# Fitting an antibody to a mixed-charge surface on FimD

This site on the outer membrane usher protein FimD, from Enterobacterales, poses a problem of mixed chemistry. Exposed aromatic rings lie among acidic, basic and polar side chains, so a binder must cover nonpolar surface while compensating the charged groups it screens from water.

Target sequence: MLAHADGVTLSQPMNDTVVLIKAPGADNVRVENQTGVQTDWRGYAVLPYATEYRENRVALDTNSLADNVDLDDAVASVVPTHGAIVRAEFKAHVGLKLLMSLIYNGKPVPFGALVTSDDSQGSSIVADNGQVYLSGMPLAGKVRAKWGEGPNASCEASYSLPPENQNQTLSQLSTECR

Starting antibody Fv: VH: QVQLQESGPGLVKPSETLSLTCTVSGFSIKFANWHWVRQAPGKGLEWLGVIGRGGRTEYNTPFTSRLTISVDTSKNQFSLKLSSVTAADTAVYYCARSEGDVITHWGQGTLVTVSS VL: EIVLTQSPDFQSVTPKEKVTITCRASQSVLKELHWYQQKPDQSPKLLIKHAKELESGIPSRFSGSGSGTDFTLTINSLEAEDAATYYCQQTLSAQLTFGQGTKLEIK

The predicted pose of the binder on its target:
Amino acid sequence: MLAHADGVTLSQPMNDTVVLIKAPGADNVRVENQTGVQTDWRGYAVLPYATEYRENRVALDTNSLADNVDLDDAVASVVPTHGAIVRAEFKAHVGLKLLMSLIYNGKPVPFGALVTSDDSQGSSIVADNGQVYLSGMPLAGKVRAKWGEGPNASCEASYSLPPENQNQTLSQLSTECR
Amino acid sequence: QVQLQESGPGLVKPSETLSLTCTVSGFSIKFANWHWVRQAPGKGLEWLGVIGRGGRTEYNTPFTSRLTISVDTSKNQFSLKLSSVTAADTAVYYCARSEGDVITHWGQGTLVTVSS
Amino acid sequence: EIVLTQSPDFQSVTPKEKVTITCRASQSVLKELHWYQQKPDQSPKLLIKHAKELESGIPSRFSGSGSGTDFTLTINSLEAEDAATYYCQQTLSAQLTFGQGTKLEIK
Repeated sequence: MLAHADGVTLSQPMNDTVVLIKAPGADNVRVENQTGVQTDWRGYAVLPYATEYRENRVALDTNSLADNVDLDDAVASVVPTHGAIVRAEFKAHVGLKLLMSLIYNGKPVPFGALVTSDDSQGSSIVADNGQVYLSGMPLAGKVRAKWGEGPNASCEASYSLPPENQNQTLSQLSTECR
Repeated sequence: QVQLQESGPGLVKPSETLSLTCTVSGFSIKFANWHWVRQAPGKGLEWLGVIGRGGRTEYNTPFTSRLTISVDTSKNQFSLKLSSVTAADTAVYYCARSEGDVITHWGQGTLVTVSS
Repeated sequence: EIVLTQSPDFQSVTPKEKVTITCRASQSVLKELHWYQQKPDQSPKLLIKHAKELESGIPSRFSGSGSGTDFTLTINSLEAEDAATYYCQQTLSAQLTFGQGTKLEIK
């Protein structure tokens, strides 16, 4: 039986081990070394044959990712038991890619500051000149930078970008971090 | 804060095409999957279809010959066209958003009545 | 097509009671089963995703359990505001389906 465009169909006897790839946000992404297998609109794909009781390497082809998608890891390893449906899960961040210059009290936020956002699950580190790269970002949001303890070693920045930025590979901006 | 708002005619004549638009604010339409779901008066929820980030559609099987879902990225909108309507298509129509497969945001819904 | 059958269709309940709603799938949906609440004249609201995961902002009196074909939504101590219709939904198939709904009313 072939997997079809609407995902997994469990209508036949499952005598073989099957891997369900689950990568929400990473739709229409090719599976490495699996000719003709790619994720659907949900980010799901089926590998109808896997080797039980051994490590099975499952990798998404990062060259097939859309510009607005980043993966935490493009590779997952699963060790299924006989006749099992096992899940290979991938975490994708979907949204804008931002290169922000953060300015605190007229100066760049220090090198090495940890930047977080409520709108993204990841964190990023400030580089030279207060620059930080963030992915999976909305058109408007907030980020927090922290480089020490106390009120003078952290700050918050807000940004808002026009809808046209959703069509750009990278959005660059400079913003006050207070 | 993602907001979805349905718009379109509340009354459609039988055999004509029902046409609705969903305006999305607070979020780029290119970064999610967009659904239409309907609910006939006093009845349950019925999934109609989805348009994904890459423009690929999936329609609920009974609707494949009558349903078109499309997106206009320049307006941050997506739309529904349902052709050859009958009284059975009278329902509240919801637009909705999912990041992956789970619908997390819903519009307020708009009632469309199919009547002569 | 994956058919979801909820039970009961309707239940009249007393505040503070424990309420259990079931959803049975015509074939295994693994853990790809989600629960929505729809209050009168409102849009549906996500309660539980992936069988057991409580959505942010949803009261802890709601819980979900099950996998495969049999799933349960539990409200441990019913409040008056929980009078609503509850739907299960599966996403294992790219053809999404909802259960027929379970309406809860307050006695």

Antibody residues always carry a VH or VL label and are numbered sequentially along each chain; unlabelled residues belong to FimD. Initially, CDR-H1 reaches Val94 and Gln166, CDR-H2 meets Asp27, CDR-L1 faces Lys22 and Arg87, and both chains surround Trp41.

All structures and binding effects here are computed, not measured. Each round alters the incumbent, the best design so far.

## Round 1: VH I29L + VL E32R

VH Ile29 in CDR-H1 only grazes Gln166, whereas VL Glu32 in CDR-L1 forms a salt bridge with Lys22 and both hydrogen-bonds to and rests against Tyr44.

Predicted affinity decreases sharply, and the starting design stays. No reliable pose emerges, so new contacts cannot be read. Repulsion between the introduced arginine and Lys22 is a plausible cause, though the VH substitution may contribute.

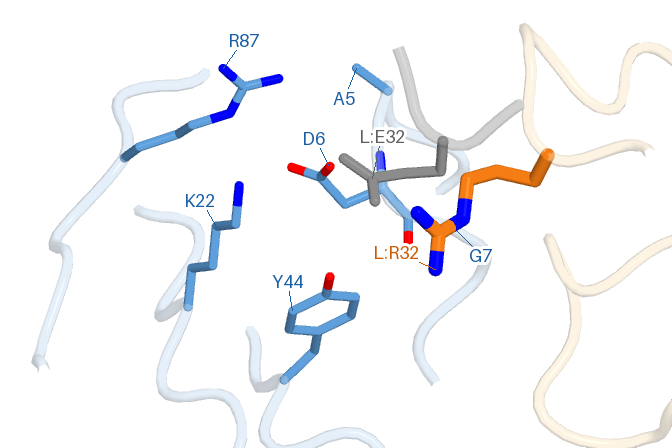
VL E32R with Lys22, Tyr44 and Arg87; close-ups show the old side chain in gray, the new in orange and target residues in blue. Throughout, dashed lines are the polar contacts of just the one model drawn; some don't hold up in repeat predictions, and the text doesn't count them.

## Round 2: VH S98A + VL E32D

VH Ser98 in CDR-H3 brushes Trp41. VL Glu32, the partner of Lys22 and Tyr44, is shortened by one methylene.

The predicted effect is neutral, and neither substitution is kept. VH Ala98 makes no steady contact. VL Asp32 bridges Lys22 and Arg87 and retains the Tyr44 hydrogen bond, while some packing elsewhere disappears. Either acid appears to suit this position.

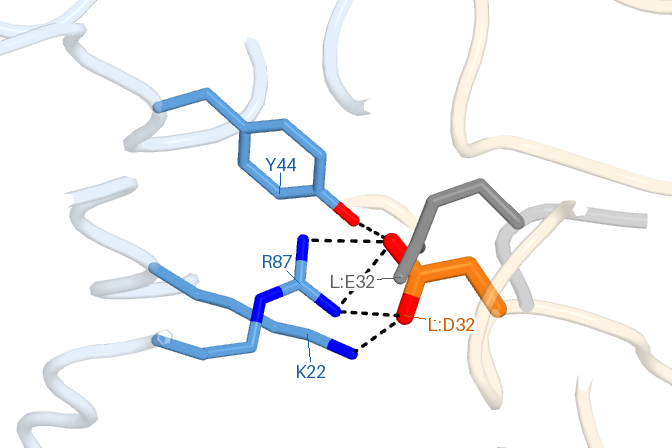
VL E32D with Lys22, Tyr44 and Arg87.

## Round 3: VH K30R + VH G54S

In CDR-H1, VH Lys30 lies against Gln166 and hydrogen-bonds to Asn167. VH Gly54 in CDR-H2 has no consistent partner.

Predicted affinity increases, making this the incumbent. VH Arg30 keeps the Asn167 bond and adds a backbone hydrogen bond to Asn68, while VH Ser54 skims Asp27 and Asn28. Elsewhere, VH Arg53 meets Val94 and the VL Ala94 backbone bonds to Trp41. Several small adjustments probably add up.

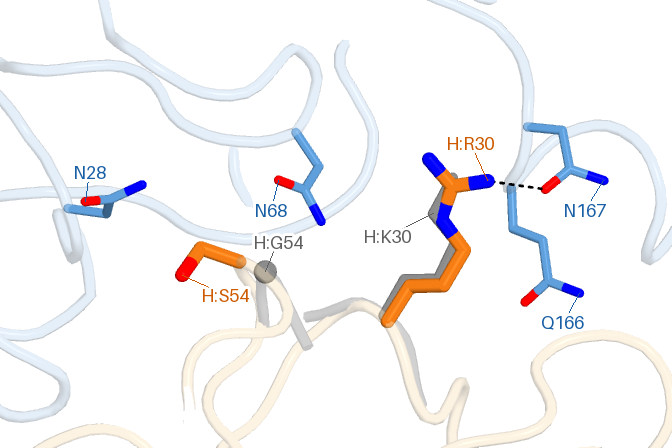
VH K30R + VH G54S with Asn28, Asn68, Gln166 and Asn167.

## Round 4: VH G52D + VL S93H

Both original residues make only light contact: VH Gly52 in CDR-H2 with Asp27, and VL Ser93 in CDR-L3 with Arg42.

The pair is predicted to destabilize the complex and is dropped. VH Asp52 touches Trp41 but sits near Asp27, suggesting repulsion between acids. VL His93 merely grazes Val8 and Arg42, and hydrogen bonds to Gly25 and Trp41 are lost elsewhere.

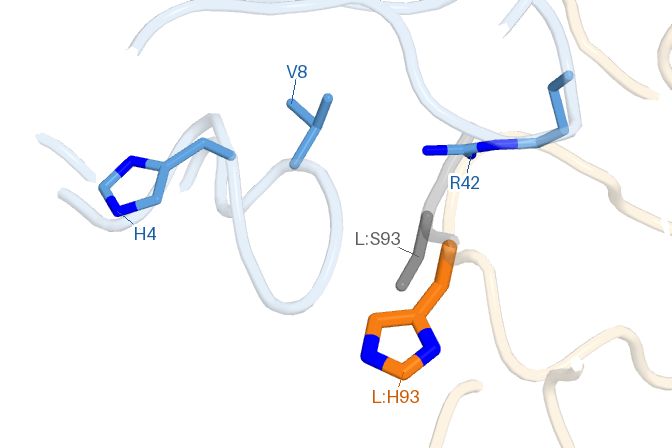
VL S93H with His4, Val8 and Arg42.

## Round 5: VH V50Y + VL E32V

VH Val50 in CDR-H2 rests on Trp41, and VL Glu32 holds Lys22 and Tyr44.

A large predicted loss leaves the incumbent in place. The pose is too uncertain to assign contacts. Valine cannot form the salt bridge, and tyrosine may crowd Trp41; either could be responsible.

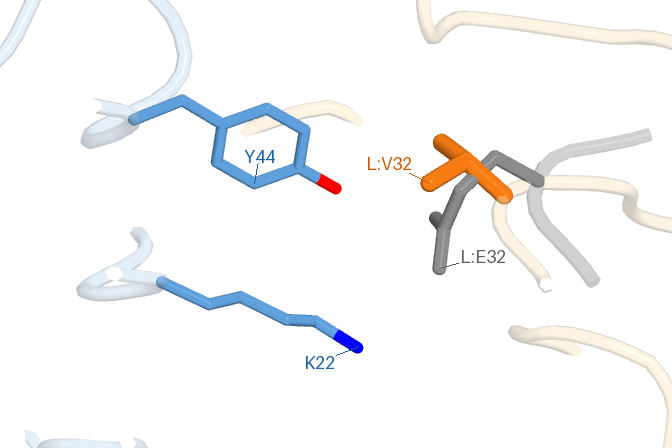
VL E32V with Lys22 and Tyr44.

## Round 6: VL E32M + VL S93Y

These substitutions replace the acid bonded to Lys22 and Tyr44 and the serine at the edge of Arg42.

The predicted effect is negative, so both are discarded. VL Met32 lies against Lys22 and Tyr44 without polar bonds, and VL Tyr93 only skims Thr9, Leu10 and Arg42. Packing seems a poor substitute for the carboxylate, consistent with the earlier variants at VL position 32.

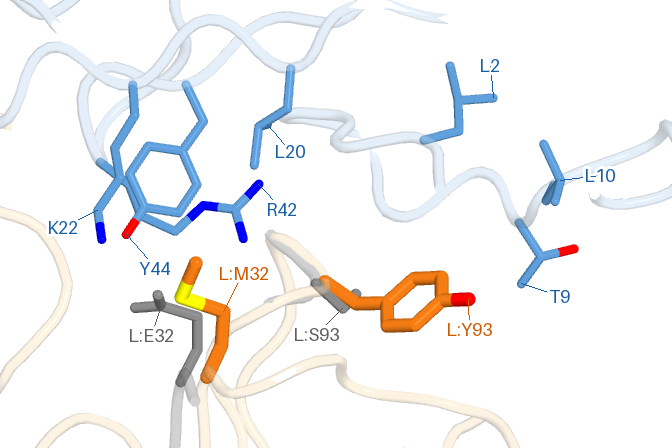
VL E32M + VL S93Y with Thr9, Leu10, Lys22, Arg42 and Tyr44.

## Round 7: VH S28Q + VH V50I

VH Ser28 in CDR-H1 hydrogen-bonds to Gln166, while VH Val50 contacts Trp41.

Predicted affinity decreases, and the incumbent stands. VH Gln28 trades the hydrogen bond for contact with Leu139. VH Ile50 still meets Trp41, but that residue loses its packing with VH Asn33 and its bond to VL Ala94. The missing Gln166 bond or crowding around the tryptophan could explain the result.

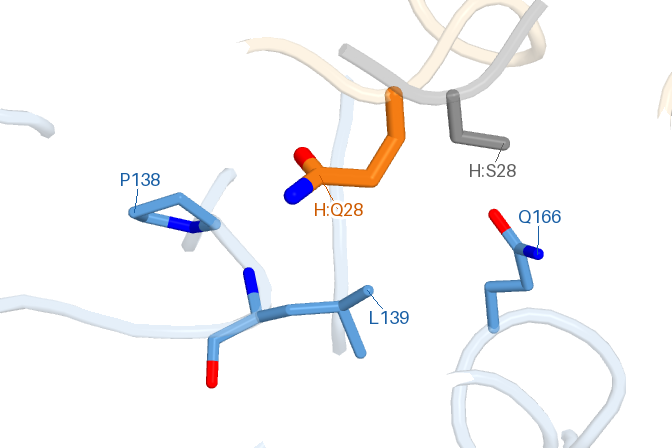
VH S28Q with Pro138, Leu139 and Gln166.

## Round 8: VL T91V + VL L92W

VL Thr91 and VL Leu92 in CDR-L3 both hydrogen-bond to Arg42 through their backbones.

Predicted affinity is essentially unchanged, and the pair is not adopted. Both bonds survive, VL Trp92 reaches Leu20, and VL Glu32 exchanges its Tyr44 hydrogen bond for a salt bridge with Arg87. Reliance on the main chain probably explains the tolerance.

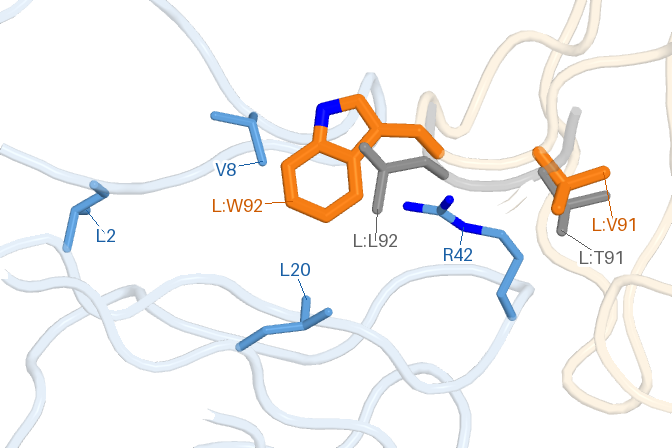
VL T91V + VL L92W with Leu20 and Arg42.

## Round 9: VH R53I + VL K31D

VH Arg53 in CDR-H2 forms a salt bridge with Asp27, hydrogen-bonds to the Gly25 backbone, and touches both residues and Val94. VL Lys31 in CDR-L1 sits near the similarly charged Arg87.

The substitutions are predicted to stabilize the complex and are carried forward. VH Ile53 gives up the salt bridge but covers Gly25 and Val94, and its backbone bonds to Asp27. VL Asp31 pairs with Arg87. Turning repulsion into attraction is a likely benefit, although the two effects cannot be separated.

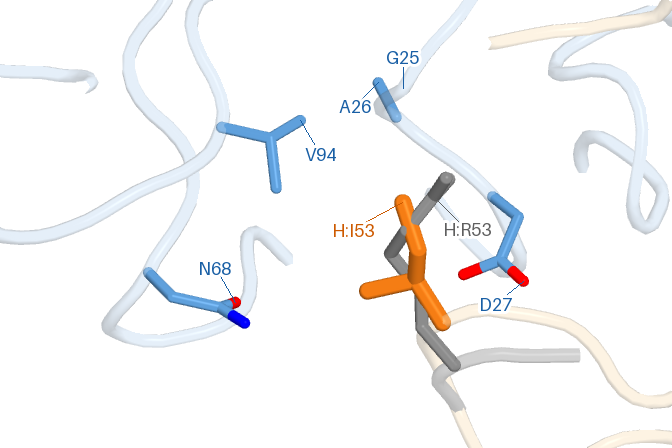
VH R53I with Gly25, Asp27 and Val94.

## Round 10: VH E58Y + VL L96P

VH Glu58 in CDR-H2 and VL Leu96 in CDR-L3 both lie against Trp41.

A predicted gain gives a new incumbent. VH Tyr58 hydrogen-bonds to Asp27 and covers Asp40 and Trp41. VL Pro96 stays on Trp41, where VH Asp101 gains packing and VH Asn33 loses it. A neutral ring with a hydroxyl plausibly suits this acid-flanked tryptophan better than glutamate does; proline may also help by restraining its loop.

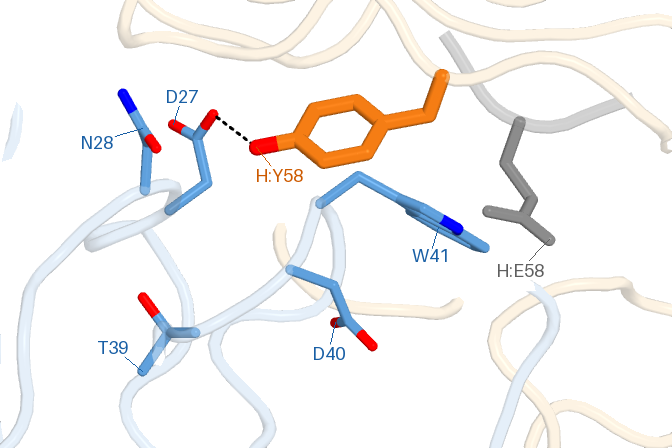
VH E58Y with Asp27, Asp40 and Trp41.

## Round 11: VH G100L + VL D31K

VH Gly100 in CDR-H3 lightly contacts Pro24, Trp41 and Arg42. VL Asp31, paired with Arg87, returns to lysine.

The predicted effect is strongly negative, and the incumbent remains. The pose shifts, with VH Leu100 on Pro24 and VL Lys31 on Ile85. The Arg87 bridge is gone, and CDR-H1 swaps hydrogen bonds at Asn68 and Gln166 for ones at Asp119 and Gly136. Since earlier designs accommodate this lysine, leucine's bulk may drive the shift.

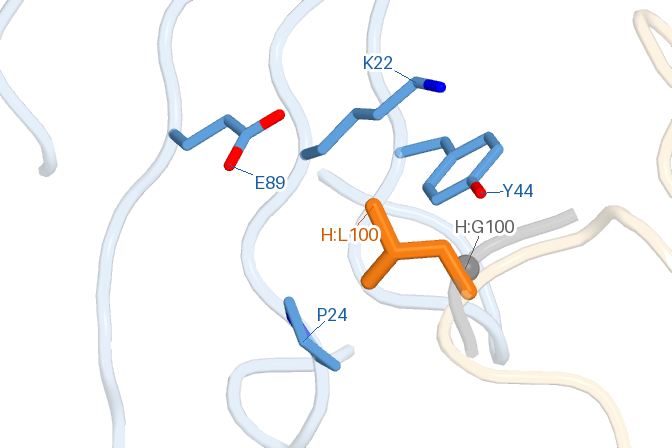
VH G100L with Lys22, Pro24 and Tyr44, the old binder overlaid on the new pose.

## Round 12: VH N33Y + VL A94Q

VH Asn33 in CDR-H1 hydrogen-bonds to the Trp41 backbone. VL Ala94 in CDR-L3 touches Asp40 and bonds to Trp41 through its own backbone.

The result is a predicted loss, so neither is retained. VH Tyr33 bonds to Gly25 and Asp27 instead, while VL Gln94 adds contact with Asp6. However, VH Tyr58 loses its Asp27 bond and VH Ser54 its packing there, suggesting that the new ring competes with its neighbours.

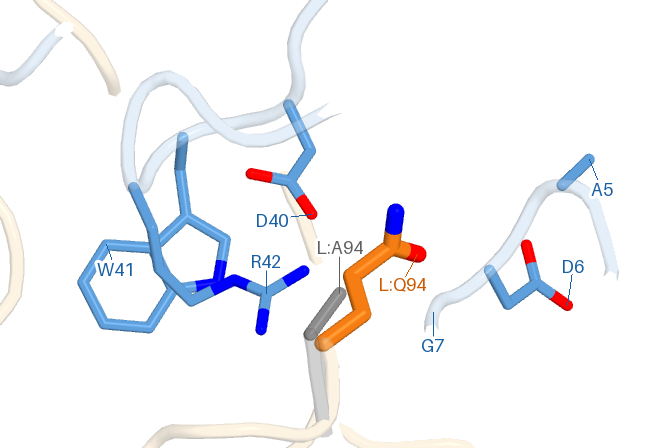
VL A94Q with Asp6, Asp40 and Trp41.

## Round 13: VL L92F + VL A94Y

The backbones of VL Leu92 and VL Ala94 bond to Arg42 and Trp41 respectively, and the alanine also meets Asp40.

Predicted affinity holds about level, and the incumbent is kept. Both bonds persist. VL Tyr94 adds packing against Ala5 and Trp41, while VL Leu30 leaves Ile85. These positions appear to accept aromatic bulk without net benefit.

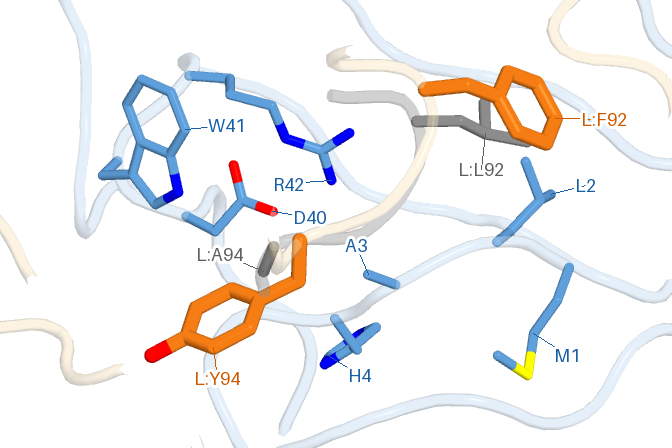
VL L92F + VL A94Y with Asp40, Trp41 and Arg42.

## Round 14: VH F31Y + VH I53R

VH Phe31 in CDR-H1 nestles among Asn68, Val94, Gly95, Leu96 and Gln166. VH Ile53, which covers Gly25 and Val94, reverts to arginine.

The pair is predicted to destabilize the complex and is set aside. VH Tyr31 loses Leu96 and Gln166. VH Arg53 regains its salt bridge, but VH Ser54 loses its hydrogen bonds to Asp27. The added hydroxyl may fit poorly, or arginine may displace the serine from their shared partner.

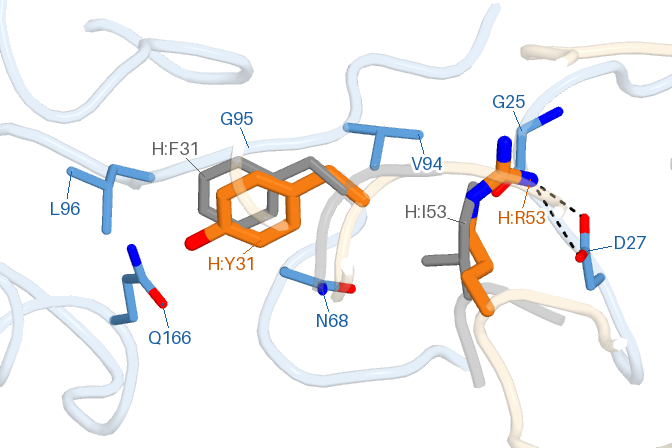
VH F31Y + VH I53R with Gly25, Asp27, Val94, Leu96 and Gln166.

## What this site asks of a binder

The best design is the incumbent from round 10, carrying VH K30R + R53I + G54S + E58Y and VL K31D + L96P. It shows a large predicted gain over the start and a confidently modelled interface.

Final design: VH: QVQLQESGPGLVKPSETLSLTCTVSGFSIRFANWHWVRQAPGKGLEWLGVIGISGRTYYNTPFTSRLTISVDTSKNQFSLKLSSVTAADTAVYYCARSEGDVITHWGQGTLVTVSS VL: EIVLTQSPDFQSVTPKEKVTITCRASQSVLDELHWYQQKPDQSPKLLIKHAKELESGIPSRFSGSGSGTDFTLTINSLEAEDAATYYCQQTLSAQPTFGQGTKLEIK

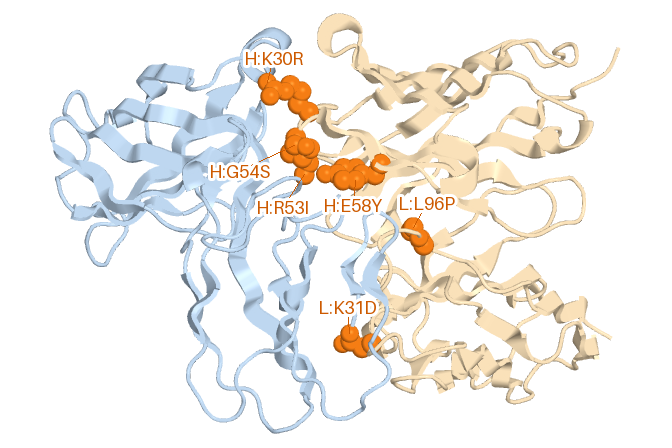
The final complex, with FimD in pale blue, the antibody in pale orange and side chains that differ from the start as orange spheres.

Because substitutions come in pairs, individual preferences are inferences. The predictions favor enclosing Trp41 with VH His35, a compact VH Val50, an aromatic VH Tyr58 and VL Pro96, while VH Asn33 bonds to its backbone. They also favor acids at VL positions 31 and 32, facing Arg87 and Lys22, with VH Asp101 helping to hold Tyr44.

Around Val94, the favored side chains are the nonpolar VH Phe31 and VH Ile53. Small polar residues, VH Ser28 and VH Ser54, bond to Gln166 and Asp27, and VH Arg30 links Asn68 and Gln166. VL positions 91, 92 and 94 bond through their backbones and accept some variety.

The predictions argue against removing the acid at VL position 32, bringing like charges together, and adding bulk at VH positions 33, 50 and 100, where new contacts may come at the expense of the network already around Trp41.